Side-chain substitutions in a nanobody against a bacterial CoA-binding protein

The starting design was a 126-residue nanobody, modelled against a bacterial CoA-binding protein with its CDR2, its CDR3 and part of its framework facing the target. Every structure here was computed, and every judgement about binding came from a prediction rather than a measurement.

Target sequence: MSDKRQRVVVVGASPNPERYSNRAMRMLLEHGHEAIPVHPAVAQIEGVPACKSLAEVSGPVDTATLYVSPIRSSAMQEELLKLKPQRVIFNPGAENPALRDALESADIKTIEACTLVMLRTKQF

Starting nanobody: QVQLQESGGGLVAAGGSLRLSCAASGNTVRIDAFGWYRQAPGKERELVASILNKTLKNYADSVKGRFTISRDNAKNTVYLAMASLKPEDTAVYYCAAFIAPHEDDDSDDPDDFEYWGQGTQVTVSS

Structure prediction before any mutation:
């Protein structure tokens, strides 16, 4: 249950410690998860090398947590489908019904929830 | 601000039942999750049960099958129904409420997103 270590991709991770996607990186690492930041320009976030895109992520992914606008996540639909994470989380403000429907049609589970709250309540 | 008030604790014999209540007041419209936590003497506070998005429930292994969390959204109240109580369940029980922040919110202050009650004592006698 909540103690399983996951391999997590943080889409739209930020190097700014006041941003929720940076806080998610830190809390995922504190909970013993592998957290892979995806950011188009930054080389590393919280000491972890960043991937410039989802296409650079190799190996199986348990969760992709989205911190990007629906416009940006819609542009990533093909990459998300190829990645085939077991689950995609739409954080507050990142909700994308069309992408959600496409992911669920491909048997990728989705949830609309705050990753920080899920970690604090052992729902992650 | 959100204020949380627990009630329903007390002394109960082993095998008995109690129902804890946690009433939320103040700026409650954005509460996304509630949790029940407990702290026994000499131990760290631990999660007992949580409810996220009004539907997703989680329980500690030690209480699974015996405790049930539920939420009355009209009253902004969360409950913990505790059955088959054991002396090991003796602890102070705390209610917590969590507000899910949005990236376009004006506040990053943790005090705006996480709230705790003062706790209610549960004592289970052998």
């Amino acid at each position: 249950m909540s103690d399983k270590r996951q391999r997590v991709v943080v889409v739209g991770a930020s190097p700014n410690p006041e941003r929720y996607s940076n806080r998610a990186m830190r809390m995922l690492l504190e909970h013993g998860h592998e957290a892979i930041p995806v950011h188009p320009a930054v080389a590393q976030i919280e000491g972890v090398p960043a991937c410039k895109s989802l296409a650079e992520v190799s190996g199986p992914v348990d969760t992709a947590t989205l911190y990007v606008s629906p416009i940006r996540s819609s542009a990533m639909q093909e990459e998300l489908l190829k990645l085939k994470p077991q689950r995609v989380i739409f954080n507050p403000g990142a909700e994308n019904p069309a992408l959600r429907d496409a992911l669920e049609s491909a048997d990728i589970k989705t949830i609309e929830a705050c990753t920080l709250v899920m970690l604090r309540t052992k729902q992650f | 601000q959100v204020q949380l008030q627990e009630s329903g604790g007390g002394l109960v014999a082993a095998g008995g039942s109690l129902r804890l209540s946690c009433a939320a007041s103040g700026n409650t419209v954005r509460i996304d999750a509630f949790g029940w936590y407990r702290q026994a003497p000499g131990k760290e506070r631990e999660l007992v049960a949580s409810i996220l998005n009004k539907t997703l429930k989680n329980y500690a292994d030690s209480v699974k099958g015996r405790f049930t969390i539920s939420r009355d959204n009209a009253k902004n109240t969360v409950y913990l129904a505790m059955a088959s109580l054991k002396p090991e369940d003796t602890a102070v029980y705390y209610c917590a409420a969590f507000i899910a922040p949005h990236e376009d919110d004006d506040s990053d202050d943790p005090d705006d997103f996480e709230y705790w009650g003062q706790g209610t004592q549960v004592t289970v006698s052998s």

Residues are numbered sequentially along each chain, not by an antibody scheme. The nanobody's framework residues Tyr37 and Leu47, with Ser50, Leu52, Leu56 and Asn58 of CDR2, gathered around the target's stretch from Arg120 to Gln123. In CDR3, Phe98 lay against the target helix bearing Val117, Arg120 and Thr121, and Glu114 formed a salt bridge with that arginine. The middle of the loop reached toward the target's Arg19, Tyr20 and Pro92.

1. The first candidate, P101F in CDR3, left predicted affinity about the same. Proline had rested on the target's Tyr20 and Cys114, whereas phenylalanine touched only Tyr20. Other loop residues gained some contacts and lost others, perhaps an even trade, and proline was kept.

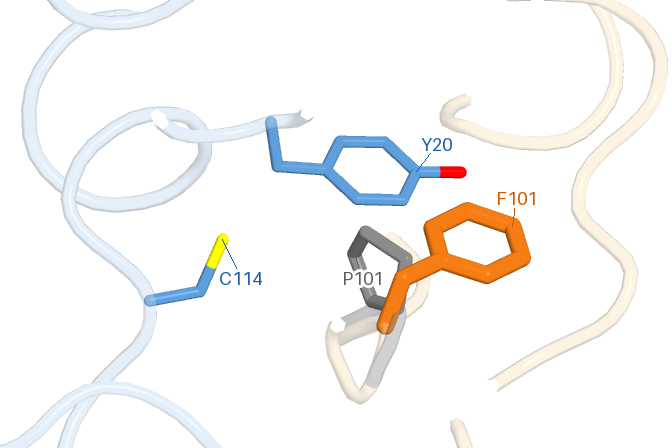
P101F beside target Tyr20 and Cys114, with the old side chain in gray, the new one in orange and target residues in blue. Each close-up shows one of several predicted models, with close polar atoms joined by dashes; the discussion ignores those that don't recur across predictions.

2. F98P, also in CDR3, was computed to be highly unfavorable. The phenyl ring had covered the target's Val117, Arg120 and Thr121, and with proline the nanobody could not be placed reliably. Either the lost packing or the constrained backbone could have been responsible. Phe98 stayed.

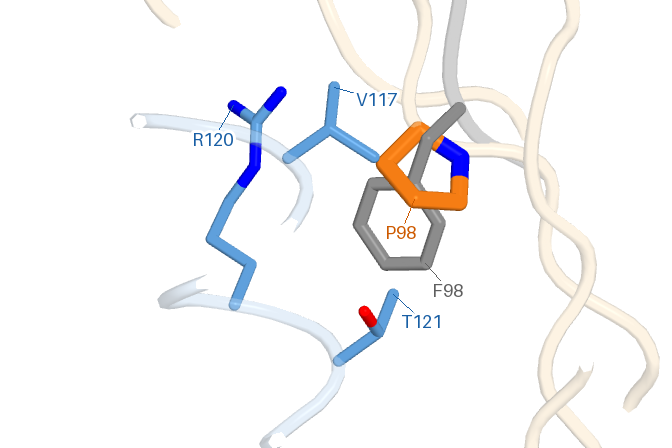
F98P with target Val117, Arg120 and Thr121.

3. Predicted affinity increased with E103R in CDR3. Glutamate had formed a salt bridge with the target's Arg19, while arginine lay against Gly93 instead, and neighboring loop residues lost contacts with the target's Pro92, Tyr20 and Arg23. These changes did not readily explain the gain, but the candidate became the best design so far.

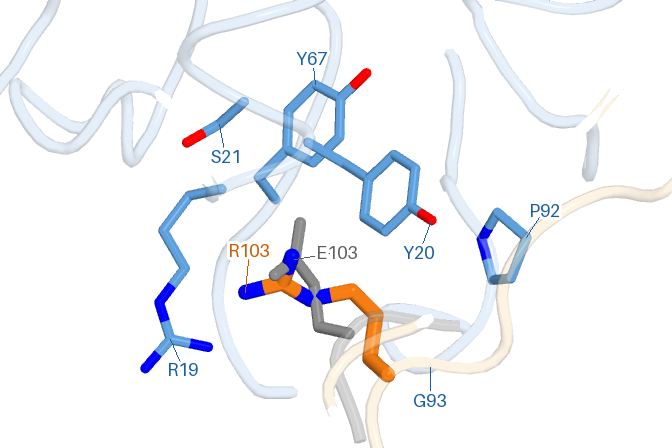
E103R among target Arg19, Tyr20, Tyr67, Pro92 and Gly93.

4. D32Q in CDR1 brought a large increase in predicted affinity and was carried forward with E103R. Aspartate had made no consistent contact. Glutamine packed against the target's Ala113 and hydrogen-bonded to the backbone of Cys114, and the nanobody's Leu52 now reached Ala113 too. The longer, neutral side chain probably spanned a gap that aspartate could not, without burying a charge.

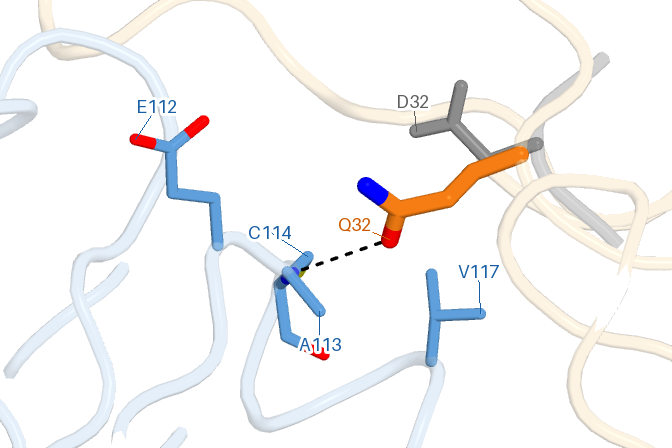
D32Q near target Glu112, Ala113, Cys114 and Val117.

5. N58Y in CDR2 was computed to be neutral and was not adopted. Asparagine had touched the target's Met1 and hydrogen-bonded to the backbone of Lys122, whereas tyrosine simply leaned on Lys122. That packing, with a new salt bridge from the nanobody's Asp106 to the target's Arg19, may have offset the losses.

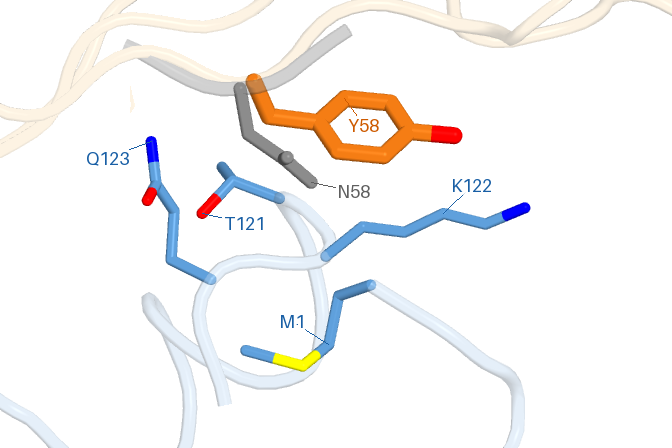
N58Y with target Met1, Thr121, Lys122 and Gln123.

6. The CDR2 substitution S50R was expected to hurt binding badly. Serine had fitted against the target's Thr121, hydrogen-bonding to its backbone and to Gln123. Arginine gave no dependable model of the complex, plausibly because it was too large for this site, and Ser50 remained.

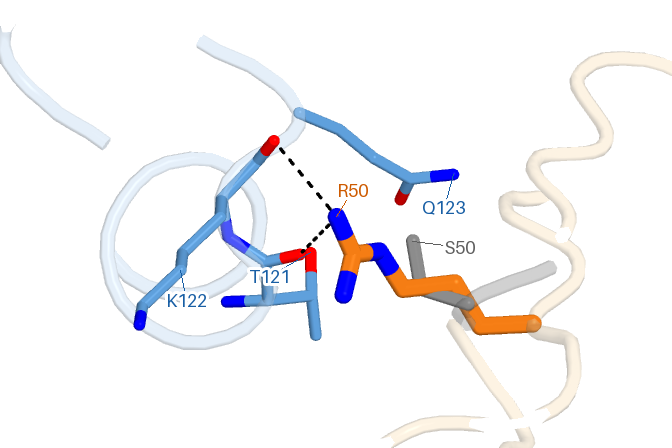
S50R beside target Thr121, Lys122 and Gln123.

7. With Y59R in CDR2, predicted affinity decreased sharply, so tyrosine was retained. It had only grazed the target's Met1, and arginine found no stable partner. However, the nanobody's Gln32 lost its hold on the target's Ala113 and Cys114, and its Leu52 also left Ala113, suggesting an indirect effect on how the nanobody sat.

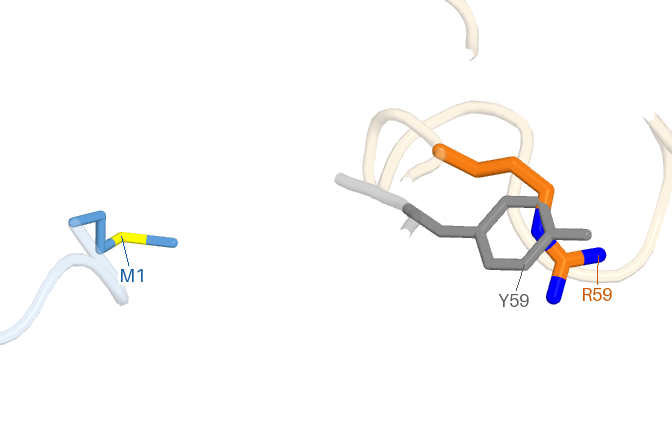
Y59R and target Met1.

8. F113L in CDR3 made little difference to predicted affinity and was set aside. Phenylalanine had packed against the target's Leu116, Val117 and Arg120, while leucine met Tyr20. New hydrogen bonds from the nanobody's His102 and Asp104 to the target's Gly93, Tyr20 and Ser21 may have compensated.

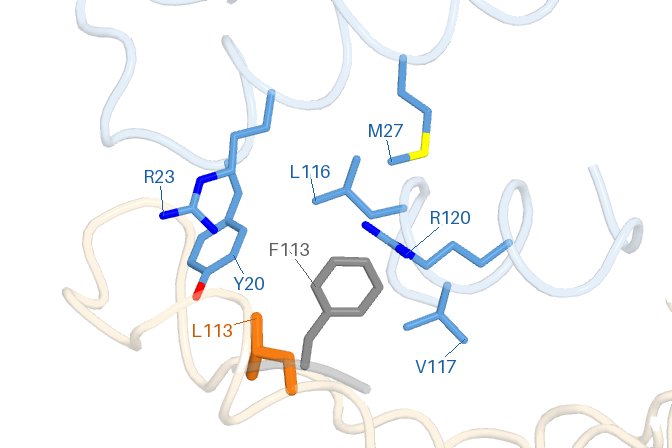
F113L among target Tyr20, Arg23, Leu116, Val117 and Arg120.

9. R103K was expected neither to help nor to hurt. In the best design so far, arginine only brushed the target's Ser69 and Pro92 to Ala94. Lysine packed against that latter stretch, Tyr67 and Val68, and made a backbone hydrogen bond with Pro92. The closer contact brought no computed advantage, suggesting that either long, positive side chain would serve, and Arg103 stayed.

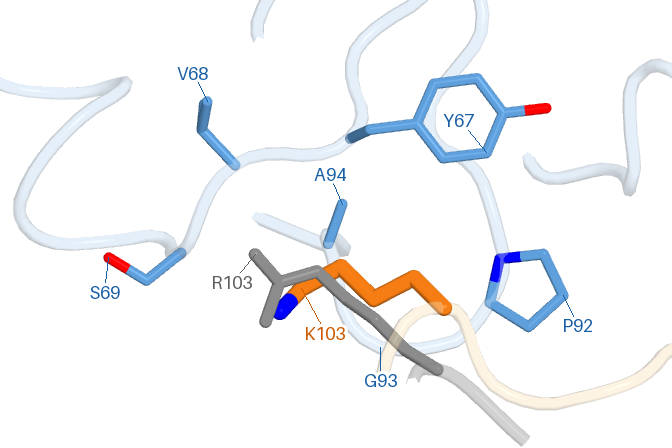
R103K with target Tyr67 to Ser69 and Pro92 to Ala94.

10. Predicted affinity held steady with Y59H, which was not carried forward. Like arginine, histidine gave up the faint touch on the target's Met1, but it left the other contacts intact. The trouble with Y59R therefore probably came from introducing arginine rather than from removing tyrosine.

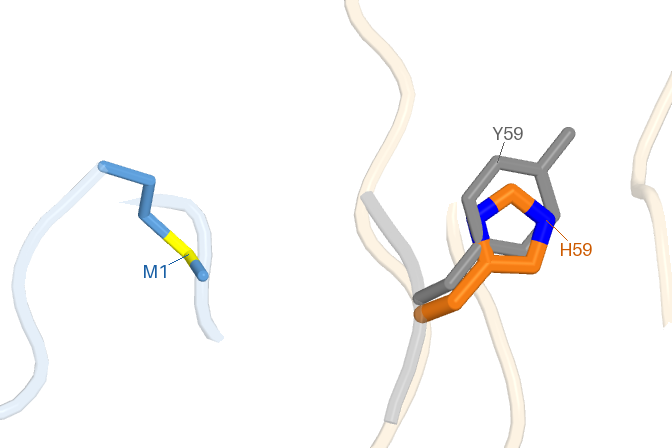
Y59H and target Met1.

11. P101I was computed to be favorable and joined the best design so far. Isoleucine kept proline's contacts with both Tyr20 and Cys114 of the target, where phenylalanine had lost Cys114. The nanobody's His102 also settled against the target's Pro92 and Gly93, and its Arg103 gained a backbone hydrogen bond to the target's Arg19. A branched aliphatic residue may have filled the site while letting the loop adjust.

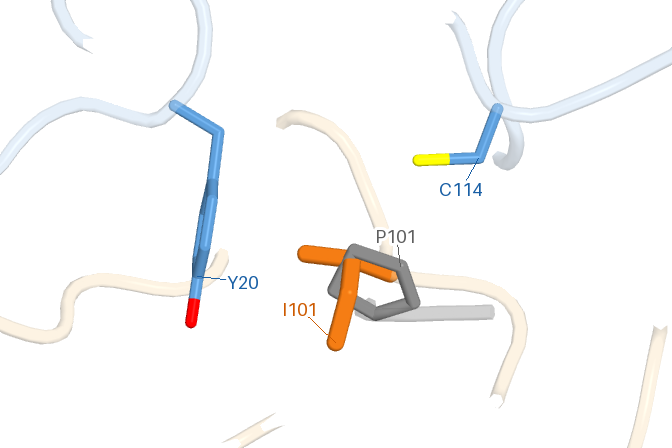
P101I beside target Tyr20 and Cys114.

12. I99F in CDR3 decreased predicted affinity and was dropped. Both side chains made only glancing contact with the target's Val117, but with phenylalanine the nanobody's Ile101 came away from the target's Cys114. The larger ring may have shifted the loop.

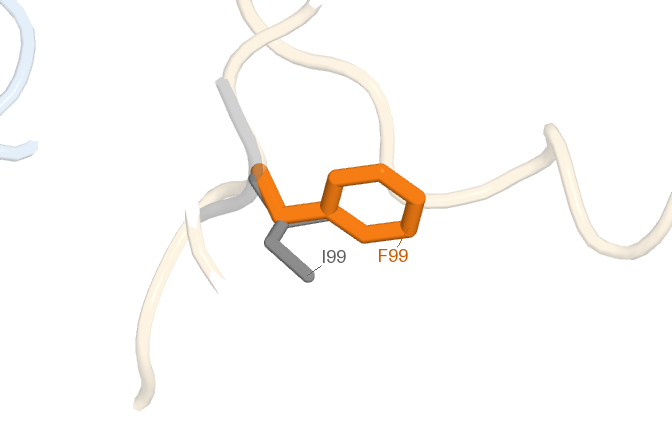
I99F, with no target residue near enough to be drawn.

13. The CDR3 candidate D104N was computed to bind about as well as the best design so far, which kept its aspartate. A salt bridge and a backbone hydrogen bond to the target's Arg19 gave way to a marginal touch. A new hydrogen bond from the nanobody's Arg103 to the backbone of the target's Gly93 possibly made up the difference.

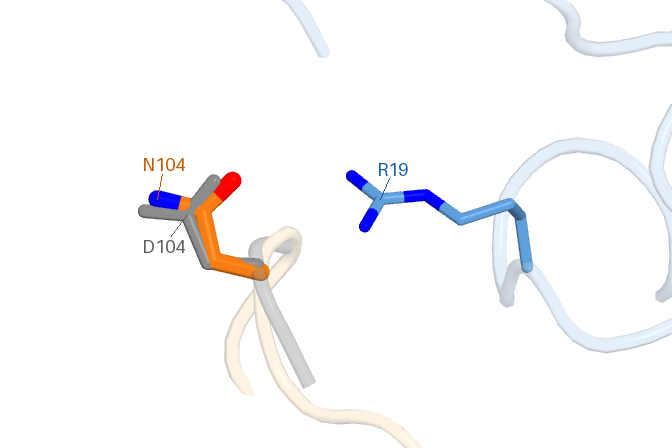
D104N and target Arg19.

14. L52N in CDR2 caused a large decrease in predicted affinity. Leucine had packed against the target's Ala113 and Gln123, whereas asparagine engaged only Gln123, though with an added hydrogen bond. The nanobody also lost Gln32's packing on the target's Ala113 and the hydrogen bonds from its Ser50 and Asn53 to the target's Gln123 and Glu112. Leucine, which was retained, seemed to support this whole patch with its nonpolar bulk.

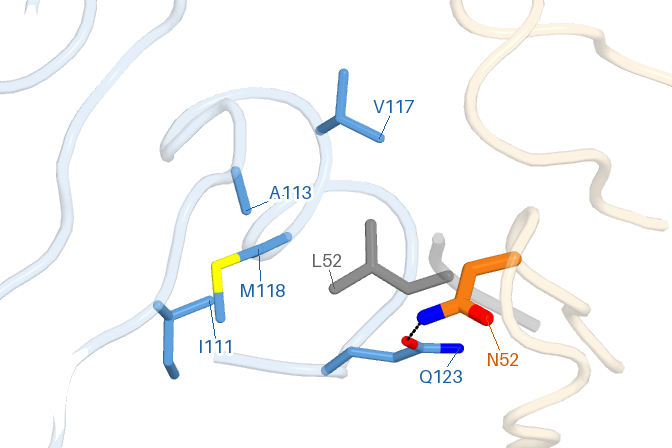
L52N among target Ile111, Ala113, Val117, Met118 and Gln123.

15. Q32M was computed to be unfavorable, and glutamine stayed. Methionine packed against the target's Ala113, Cys114 and Val117 but lacked the hydrogen bond to the Cys114 backbone, and the CDR3 contacts gained with P101I disappeared. Together with the aspartate result, this suggested that the position needed both reach and a hydrogen-bonding amide.

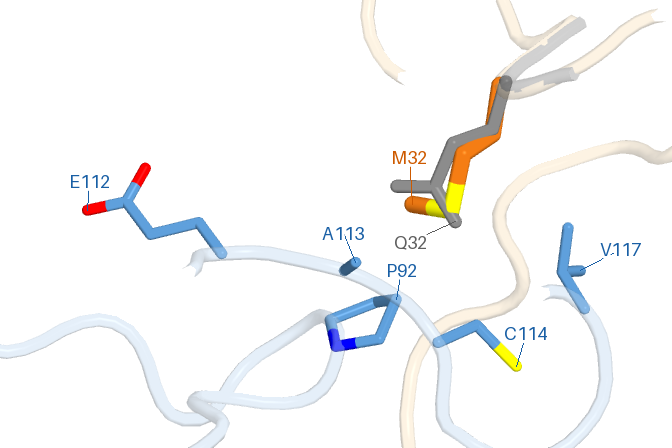
Q32M near target Pro92, Glu112, Ala113, Cys114 and Val117.

16. D108I in CDR3 left predicted affinity essentially unchanged and was not kept. Aspartate had sat near the like-charged Glu18 of the target, and isoleucine made no lasting contact. Any repulsion there was probably too weak to matter.

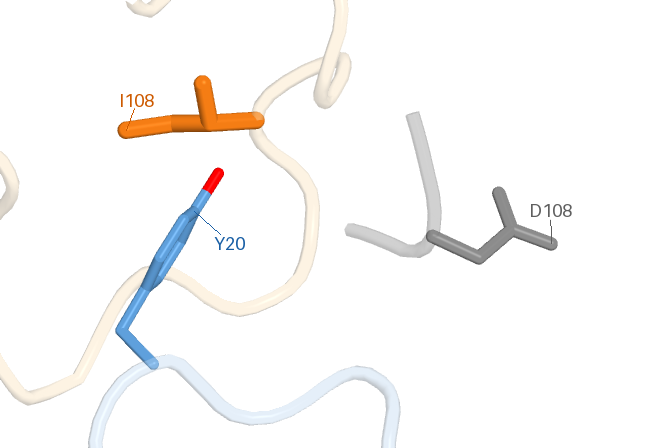
D108I near target Tyr20, with the earlier nanobody superimposed on the new pose.

The best design overall carried D32Q, P101I and E103R, and its predicted affinity was far higher than that of the starting design.

Final nanobody: QVQLQESGGGLVAAGGSLRLSCAASGNTVRIQAFGWYRQAPGKERELVASILNKTLKNYADSVKGRFTISRDNAKNTVYLAMASLKPEDTAVYYCAAFIAIHRDDDSDDPDDFEYWGQGTQVTVSS

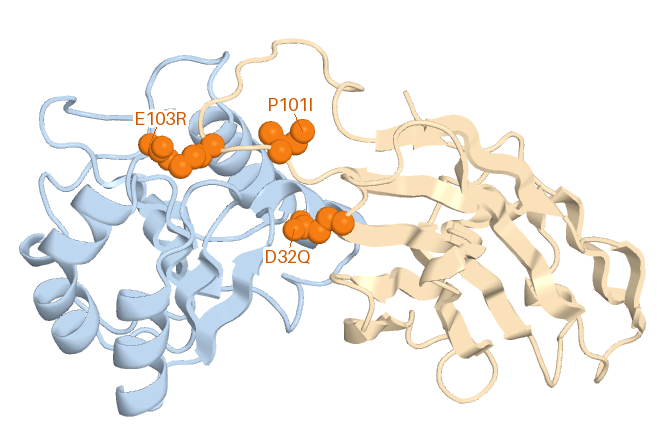
The whole final complex, with the target in pale blue, the nanobody in pale orange and the side chains from D32Q, P101I and E103R as orange spheres.

The predictions favored a binder that held the target from Glu112 to Gln123. On the nanobody, this meant glutamine at position 32 to reach the target backbone, a small hydrogen-bonding serine at 50, a nonpolar leucine at 52 and phenylalanine at 98 against the helix. Along CDR3 they favored isoleucine at 101, spanning the target's Tyr20 and Cys114, and a long, positive side chain at 103 near the target's Gly93. Nanobody positions 58, 104, 108 and 113 each tolerated the one substitution tried, without gain.

The predictions argued against proline at 98, arginine at 50 or 59, asparagine at 52, phenylalanine at 99 and methionine at 32. Positions 59 and 99 hardly met the target, so even peripheral substitutions needed checking for their effect on contacts elsewhere.